# Nanobody substitutions against a DUF4911 domain-containing protein

The target is a DUF4911 domain-containing protein from Bacteria candidate phyla.

Target sequence: MKNPVEPPEDTVALFVEMNEKDVHFLEMIIIAYDGVAHLRRDWFERDGRRFFKILVSPDLVDELRRILDNTKKYIQIGEIRTSL

Starting nanobody, numbered sequentially along the chain: DVQLVESGGGLVQAGGSLRLSCAASGFTFSSPVMYWGRQAPGKGREWVSGIHRNIGITAYASSVKGRFTISRDNAKNTLYLQMNNLKPEDTALYYCVKPEYYSDSTYPRDYYYDYWGQGTQVTVSS

This is the structural model for those sequences.
Amino acid sequence: MKNPVEPPEDTVALFVEMNEKDVHFLEMIIIAYDGVAHLRRDWFERDGRRFFKILVSPDLVDELRRILDNTKKYIQIGEIRTSL
Amino acid sequence: DVQLVESGGGLVQAGGSLRLSCAASGFTFSSPVMYWGRQAPGKGREWVSGIHRNIGITAYASSVKGRFTISRDNAKNTLYLQMNNLKPEDTALYYCVKPEYYSDSTYPRDYYYDYWGQGTQVTVSS
Repeated sequence: MKNPVEPPEDTVALFVEMNEKDVHFLEMIIIAYDGVAHLRRDWFERDGRRFFKILVSPDLVDELRRILDNTKKYIQIGEIRTSL
Repeated sequence: DVQLVESGGGLVQAGGSLRLSCAASGFTFSSPVMYWGRQAPGKGREWVSGIHRNIGITAYASSVKGRFTISRDNAKNTLYLQMNNLKPEDTALYYCVKPEYYSDSTYPRDYYYDYWGQGTQVTVSS
């Protein structure tokens, strides 16, 4: 299994605070939404909090946020930021 | 040591069915998620399906949704892929995949080197 190649020129980033134990579950959910976004498995650490980068088309940001909200039913998702 | 042994592949006519199995053992660091992947001749690896053991949620690539069903037998630590209505484009080497957590501080952040079995060949003829 491979992550998608480098993002198209018009993608934006969301940074999602979550525990690394749940990254594969979120990856699975995102892949199933027909390529709505691309989740990177590496993280950025700020003040002991881990953020995972999701690349998404500007047109699909609202859909991605809705997917993340629904996913909160199953895993802990904290702050969602547009920059670190 | 992680051991992933796929079986159940074979030659089948289009429209037919196969059930793949993956016997899994030896996990020293365990994600509750397992995947099926495949690689068609001359192409890159493609994610096919995933299952979360504890939550019970399954997911599928759009190319197989409605035709393939992933399942898990907790007692046997075995992963299955039921493949119905097979098409020639489903011809591939099928692997079960155990994704790895990036908890080893010396390991690269690229999780793309997950544990993969040796694969089981599925060939669909028209």

All structures here are computed, and every binding outcome is a prediction drawn from a modelled interface rather than a measurement.

## The CDR loops and the target's helical face

Round 1. The binder's Ser30, Ser105 and Tyr113 make no steady target contact. What does S30N + S105P + Y113I do?

Prediction: It is expected to enhance affinity and becomes the baseline. The new residues make no steady contact either, but the pose shifts: binder Tyr101 gains a hydrogen bond to target Glu20 and stops packing against target His24. The benefit is probably indirect.

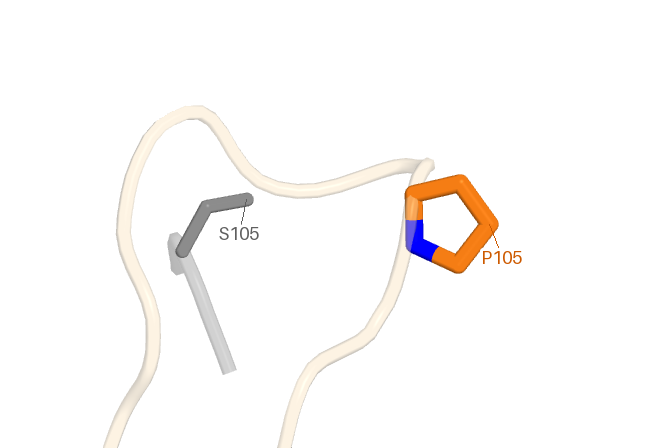
S105P has no target residue close enough to draw; close-ups show old side chains in gray, new ones in orange and target residues in blue. Here and below, any dashes link polar atoms that lie close in one sampled model; some don't hold up in repeat predictions, and the text doesn't count them.

Round 2. Binder Gly50, in CDR2, grazes target Met28. How does G50P fare?

Prediction: Expected affinity falls sharply, and no reliable pose emerges. Proline may crowd this spot or distort the backbone.

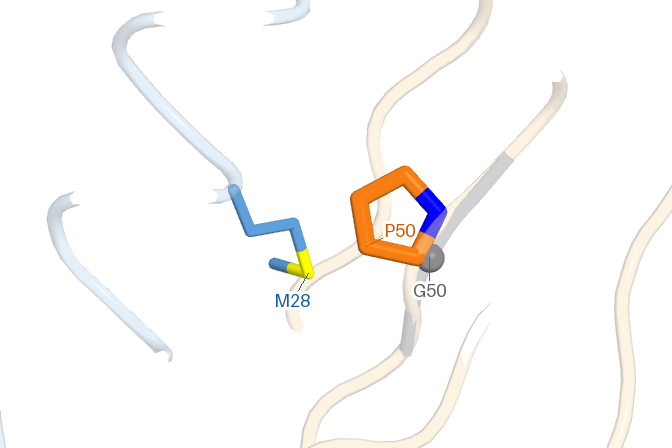
G50P is shown with target Met28.

Round 3. Binder Ala59 rests on target Met28, Tyr101 hydrogen-bonds to target Glu20, and Tyr112 lies against the target's Val23, His24 and Arg41. What follows from A59I + Y101F + Y112R?

Prediction: The set is expected to reduce affinity greatly and leaves the pose uncertain. Placing arginine beside target Arg41 could cause repulsion, though no substitution is isolated.

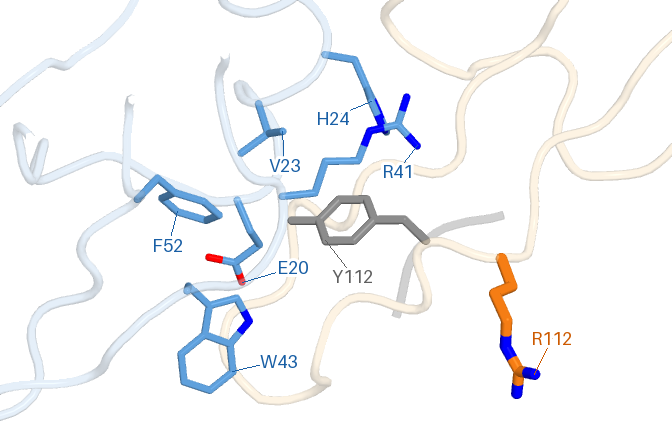
Y112R is shown with target Glu20, Val23, His24 and Arg41.

Round 4. What if Y112A alone replaces that ring against the target's Val23, His24 and Arg41?

Prediction: A large loss of affinity is expected, with no dependable pose. A methyl group probably cannot span the surface that tyrosine covers.

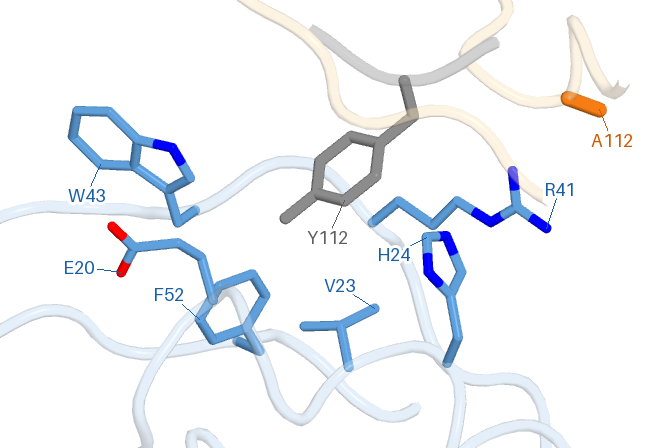
Y112A is shown with target Val23, His24, Arg41 and Trp43.

Round 5. Binder Ile55 touches target Tyr74, while Arg109 lies against target Trp43 and hydrogen-bonds to its backbone. What about I55Y + R109F?

Prediction: Affinity is expected to drop steeply, and the complex is poorly defined. Either added bulk at 55 or the loss of arginine's polar group could be responsible.

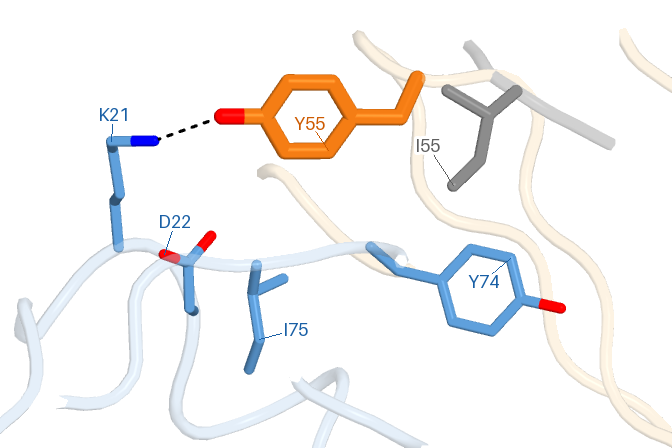
I55Y is shown with target Lys21, Asp22, Tyr74 and Ile75.

Round 6. Binder Thr58 brushes target Met28, Pro99 sits against target His24, and Tyr112 covers the target's Val23, His24 and Arg41. How does T58A + P99T + Y112S compare?

Prediction: Much weaker binding is expected, without a credible pose. Given round 4, shrinking Tyr112 may be explanation enough.

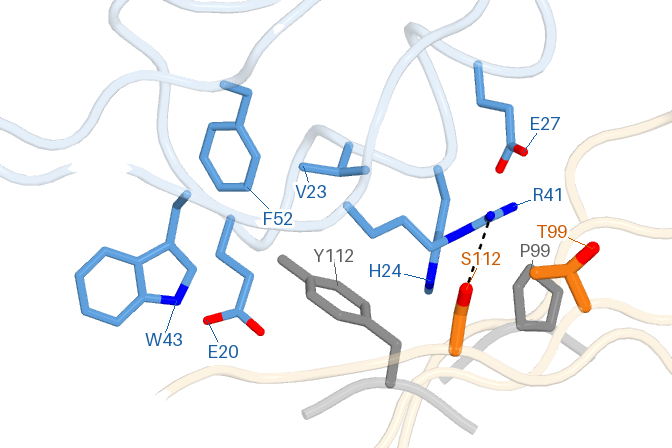
Y112S and P99T are shown with target Val23, His24, Glu27 and Arg41.

Round 7. Binder Tyr35 hydrogen-bonds to the target's Glu27 and His24 backbone and packs against its Met28, which binder Ile51 only grazes. What does Y35K + I51M do?

Prediction: The pair is expected to reduce affinity severely, and no pose is convincing. Lysine could in principle pair with target Glu27, but a flexible, charged chain may suit Met28 less well than a ring.

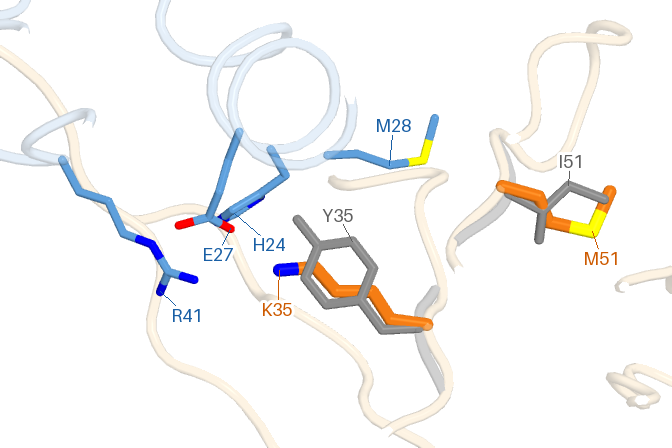
Y35K and I51M are shown with target His24, Glu27, Met28 and Arg41.

## CDR3 and the neighbouring positions

Round 8. Binder Pro99 rests against target His24. What happens with P99H alone?

Prediction: Expected affinity falls far below the baseline, with the pose unresolved. Proline probably supplies both a compact contact and a backbone restraint that histidine lacks.

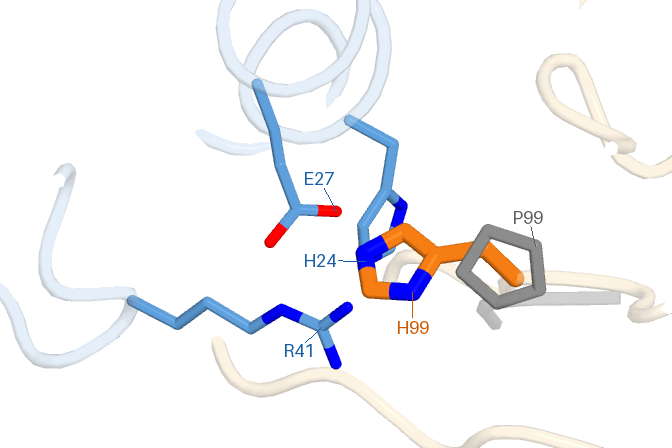
P99H is shown with target His24, Glu27 and Arg41.

Round 9. Next to Pro99, binder Glu100 makes only glancing contact with target His24. What about P99N + E100F?

Prediction: This is expected to reduce affinity greatly, again without a reliable pose. The result fits a need for proline, although phenylalanine may contribute.

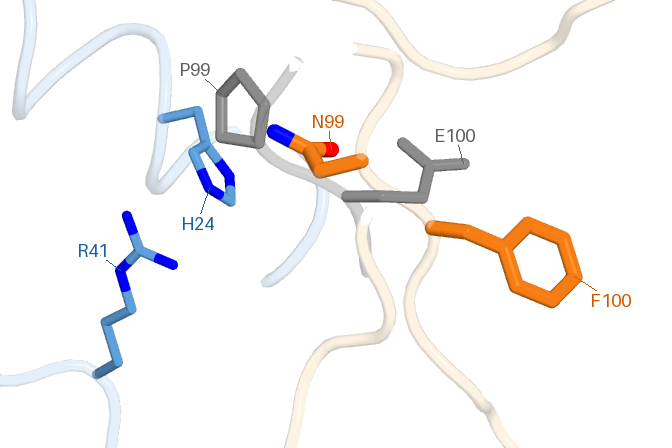
P99N and E100F are shown with target His24 and Arg41.

Round 10. Binder Gly50 and Thr58 skim target Met28. Binder Asp110 sits near the like-charged target Glu20 but forms a salt bridge with target Arg50. How does G50I + T58M + D110I fare?

Prediction: A steep decline in affinity is expected, and the placement is uncertain. Removing the charge sacrifices the salt bridge along with any repulsion, and bulk at binder position 50 may cause crowding.

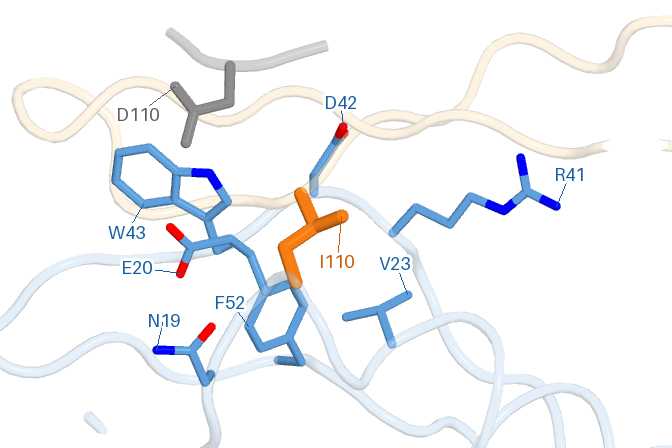
D110I is shown with target Glu20, Arg41, Asp42 and Trp43.

Round 11. Neither Arg53 nor Tyr107 of the binder touches the target steadily. What follows from R53I + Y107N?

Prediction: The pair is expected to enhance affinity and is carried into the baseline. Neither new residue makes steady contact. Binder Tyr112 gains a hydrogen bond to the target's Arg41 backbone, while Tyr101 loses its bond to target Glu20, so the contacts offer no clear explanation.

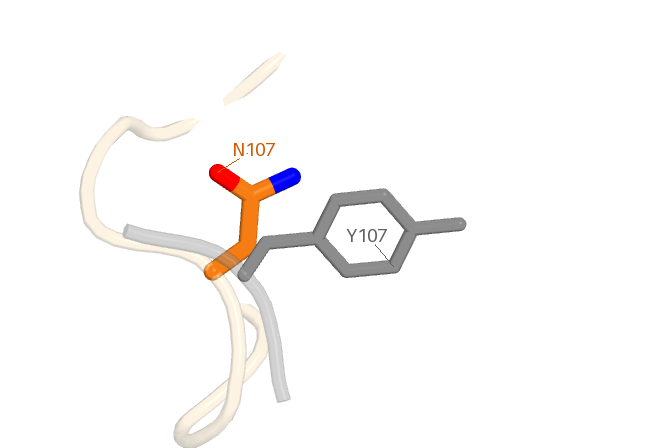
Y107N is shown, with no target residue near enough to draw.

Round 12. Binder Val33 meets the target's His24 and Phe25, and Asp114 forms a salt bridge with target Arg41. What does V33L + D114I do?

Prediction: Far lower affinity is expected, with no trustworthy pose. Isoleucine cannot keep the salt bridge, and leucine may overfill the space against the helix.

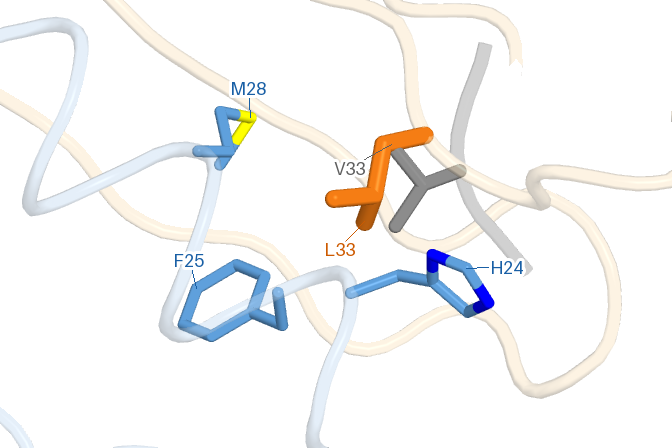
V33L is shown with target His24, Phe25 and Met28.

## Aromatic contacts across the interface

Round 13. Binder Tyr35 engages the target's His24, Glu27 and Met28, His52 meets target Phe25, and Tyr112 spans the target's Val23, His24 and Arg41. How does Y35W + H52I + Y112Q compare?

Prediction: It is expected to reduce affinity greatly. Binder Ile52 reaches the target's Phe25 and Met28, but Trp35 and Gln112 each touch only target His24. The narrower footprint at 112 is a plausible cause, though not isolated.

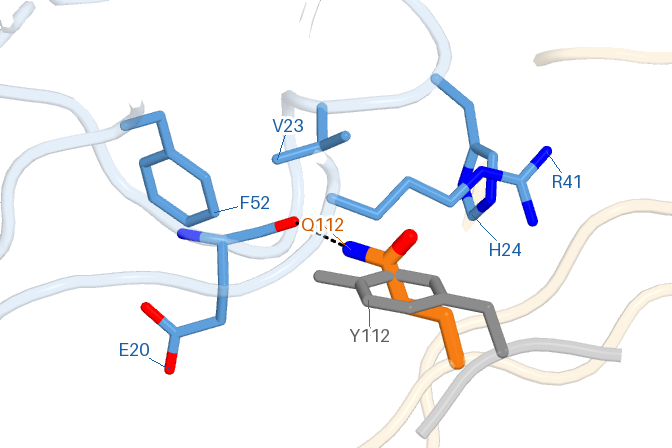
Y112Q is shown with target Glu20, Val23, His24 and Arg41.

Round 14. Binder Tyr102 has no steady target contact. What is the effect of Y102S?

Prediction: Stronger binding is expected, and serine joins the baseline. It makes no steady contact itself, but binder Pro108 now rests on the target's Asp42 and Trp43, and the Pro105 backbone hydrogen-bonds to target Arg50. Although a few other contacts lapse, removing the ring may let CDR3 settle more favorably.

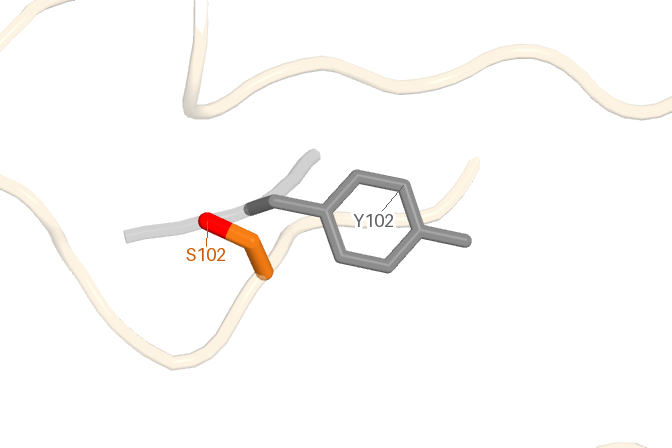
Y102S is shown, with no target residue within drawing range.

Round 15. Binder Tyr35 still hydrogen-bonds to the target's Glu27 and His24 backbone and touches its Met28, while Tyr101 now lies against target Lys21. What about Y35H + Y101W?

Prediction: Together they are expected to enhance affinity, giving a new baseline. Binder His35 keeps only the Met28 contact, so tyrosine's hydrogen bonds appear dispensable, as does the Pro105 bond, which also disappears. Binder Trp101 may offer target Lys21 a broader surface, but the credit cannot be divided.

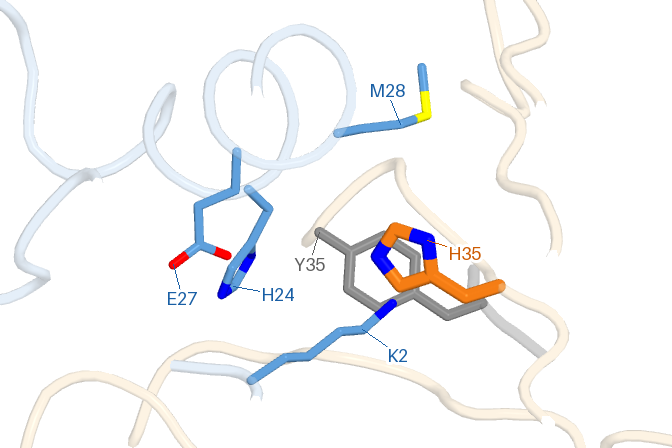
Y35H is shown with target Lys2, His24, Glu27 and Met28.

Round 16. Binder His35 contacts target Met28, and His52 contacts target Phe25. What does H35N + H52N do?

Prediction: Expected affinity drops sharply, and no firm pose remains. Small polar amides probably cover these hydrophobic residues less well than rings do.

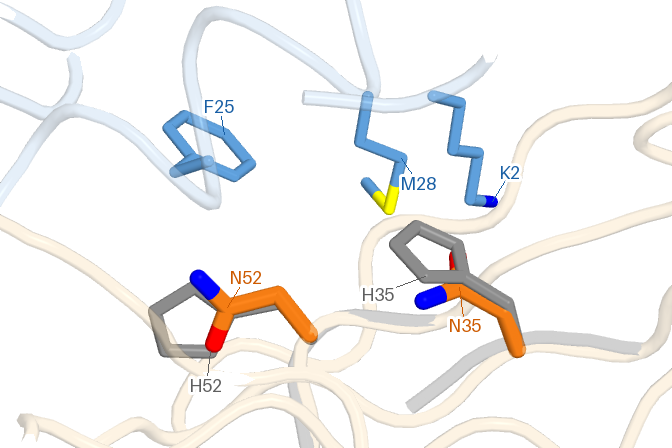
H35N and H52N are shown with target Lys2, Phe25 and Met28.

Round 17. Binder Ile55 leans on target Tyr74. How does I55L fare?

Prediction: Affinity is expected to stay about the same, and the baseline keeps isoleucine. Leucine makes the same contact, suggesting that either branching pattern fits.

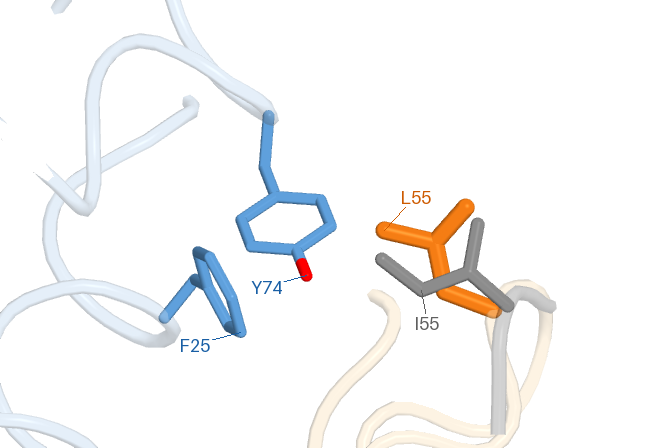
I55L is shown with target Phe25 and Tyr74.

Round 18. Binder Tyr112 now packs against the target's Glu20, Val23, His24 and Arg41 and hydrogen-bonds to the Glu20 backbone. Binder Asp114 still pairs with target Arg41. What follows from Y112P + D114H?

Prediction: The pair is expected to reduce affinity greatly. The pose shifts, binder Pro112 reaches only the target's His24 and Arg41, and His114 has no steady contact. The lost ring and lost salt bridge may both matter.

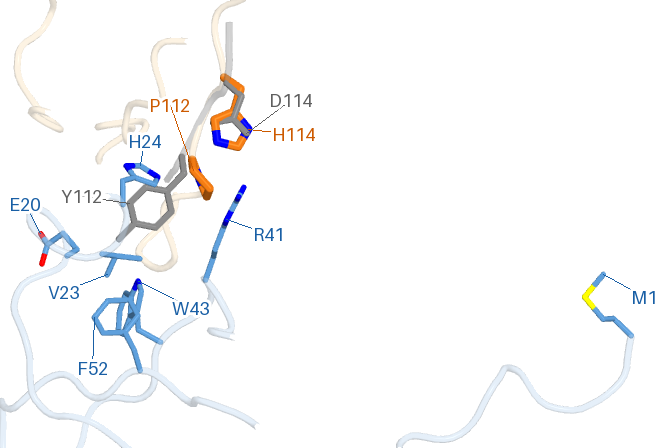
Y112P and D114H are shown with target Glu20, Val23, His24 and Arg41.

## The whole interface

The best design is the round 15 baseline, carrying S30N + Y35H + R53I + Y101W + Y102S + S105P + Y107N + Y113I. Its interface is modelled with confidence, and it is expected to bind far more strongly than the starting nanobody.

Final sequence: DVQLVESGGGLVQAGGSLRLSCAASGFTFNSPVMHWGRQAPGKGREWVSGIHINIGITAYASSVKGRFTISRDNAKNTLYLQMNNLKPEDTALYYCVKPEWSSDPTNPRDYYIDYWGQGTQVTVSS

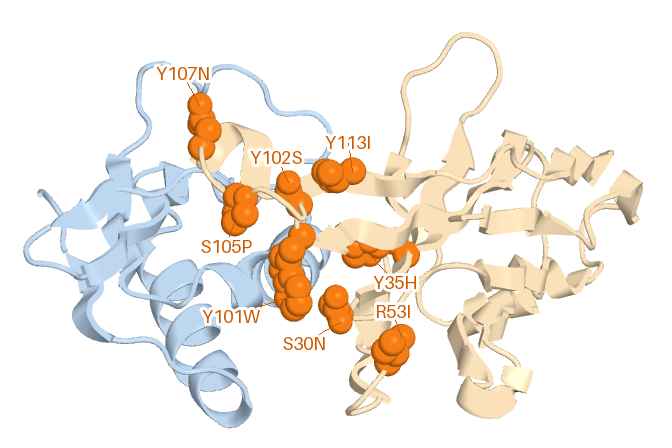
The final complex shows the target in pale blue, the binder in pale orange and side chains that differ from the start as orange spheres.

The predictions favor a binder that grips the target around His24 and Arg41. Single substitutions support a broad aromatic side chain at binder position 112, proline at 99 and an avoidance of proline at 50, where only glycine fares well. An acidic residue at 114, paired with target Arg41, also appears favored, though it is never changed alone.

Along the target's helical face, the favored binder has compact Val33 against His24 and Phe25, histidine rings at 35 and 52 against Met28 and Phe25, and tryptophan at 101 against Lys21. Isoleucine or leucine at binder position 55 suits target Tyr74. In the framework, Trp47 covers the target's Ile31 and Ala32, and Ser62 hydrogen-bonds to its Asp34.

The predictions argue against replacing Tyr112 or Pro99, removing the charge at 114, or exchanging both histidines for small amides. Most retained substitutions lie at positions without steady target contact, so the favored approach preserves the central contacts while varying the loop residues around them.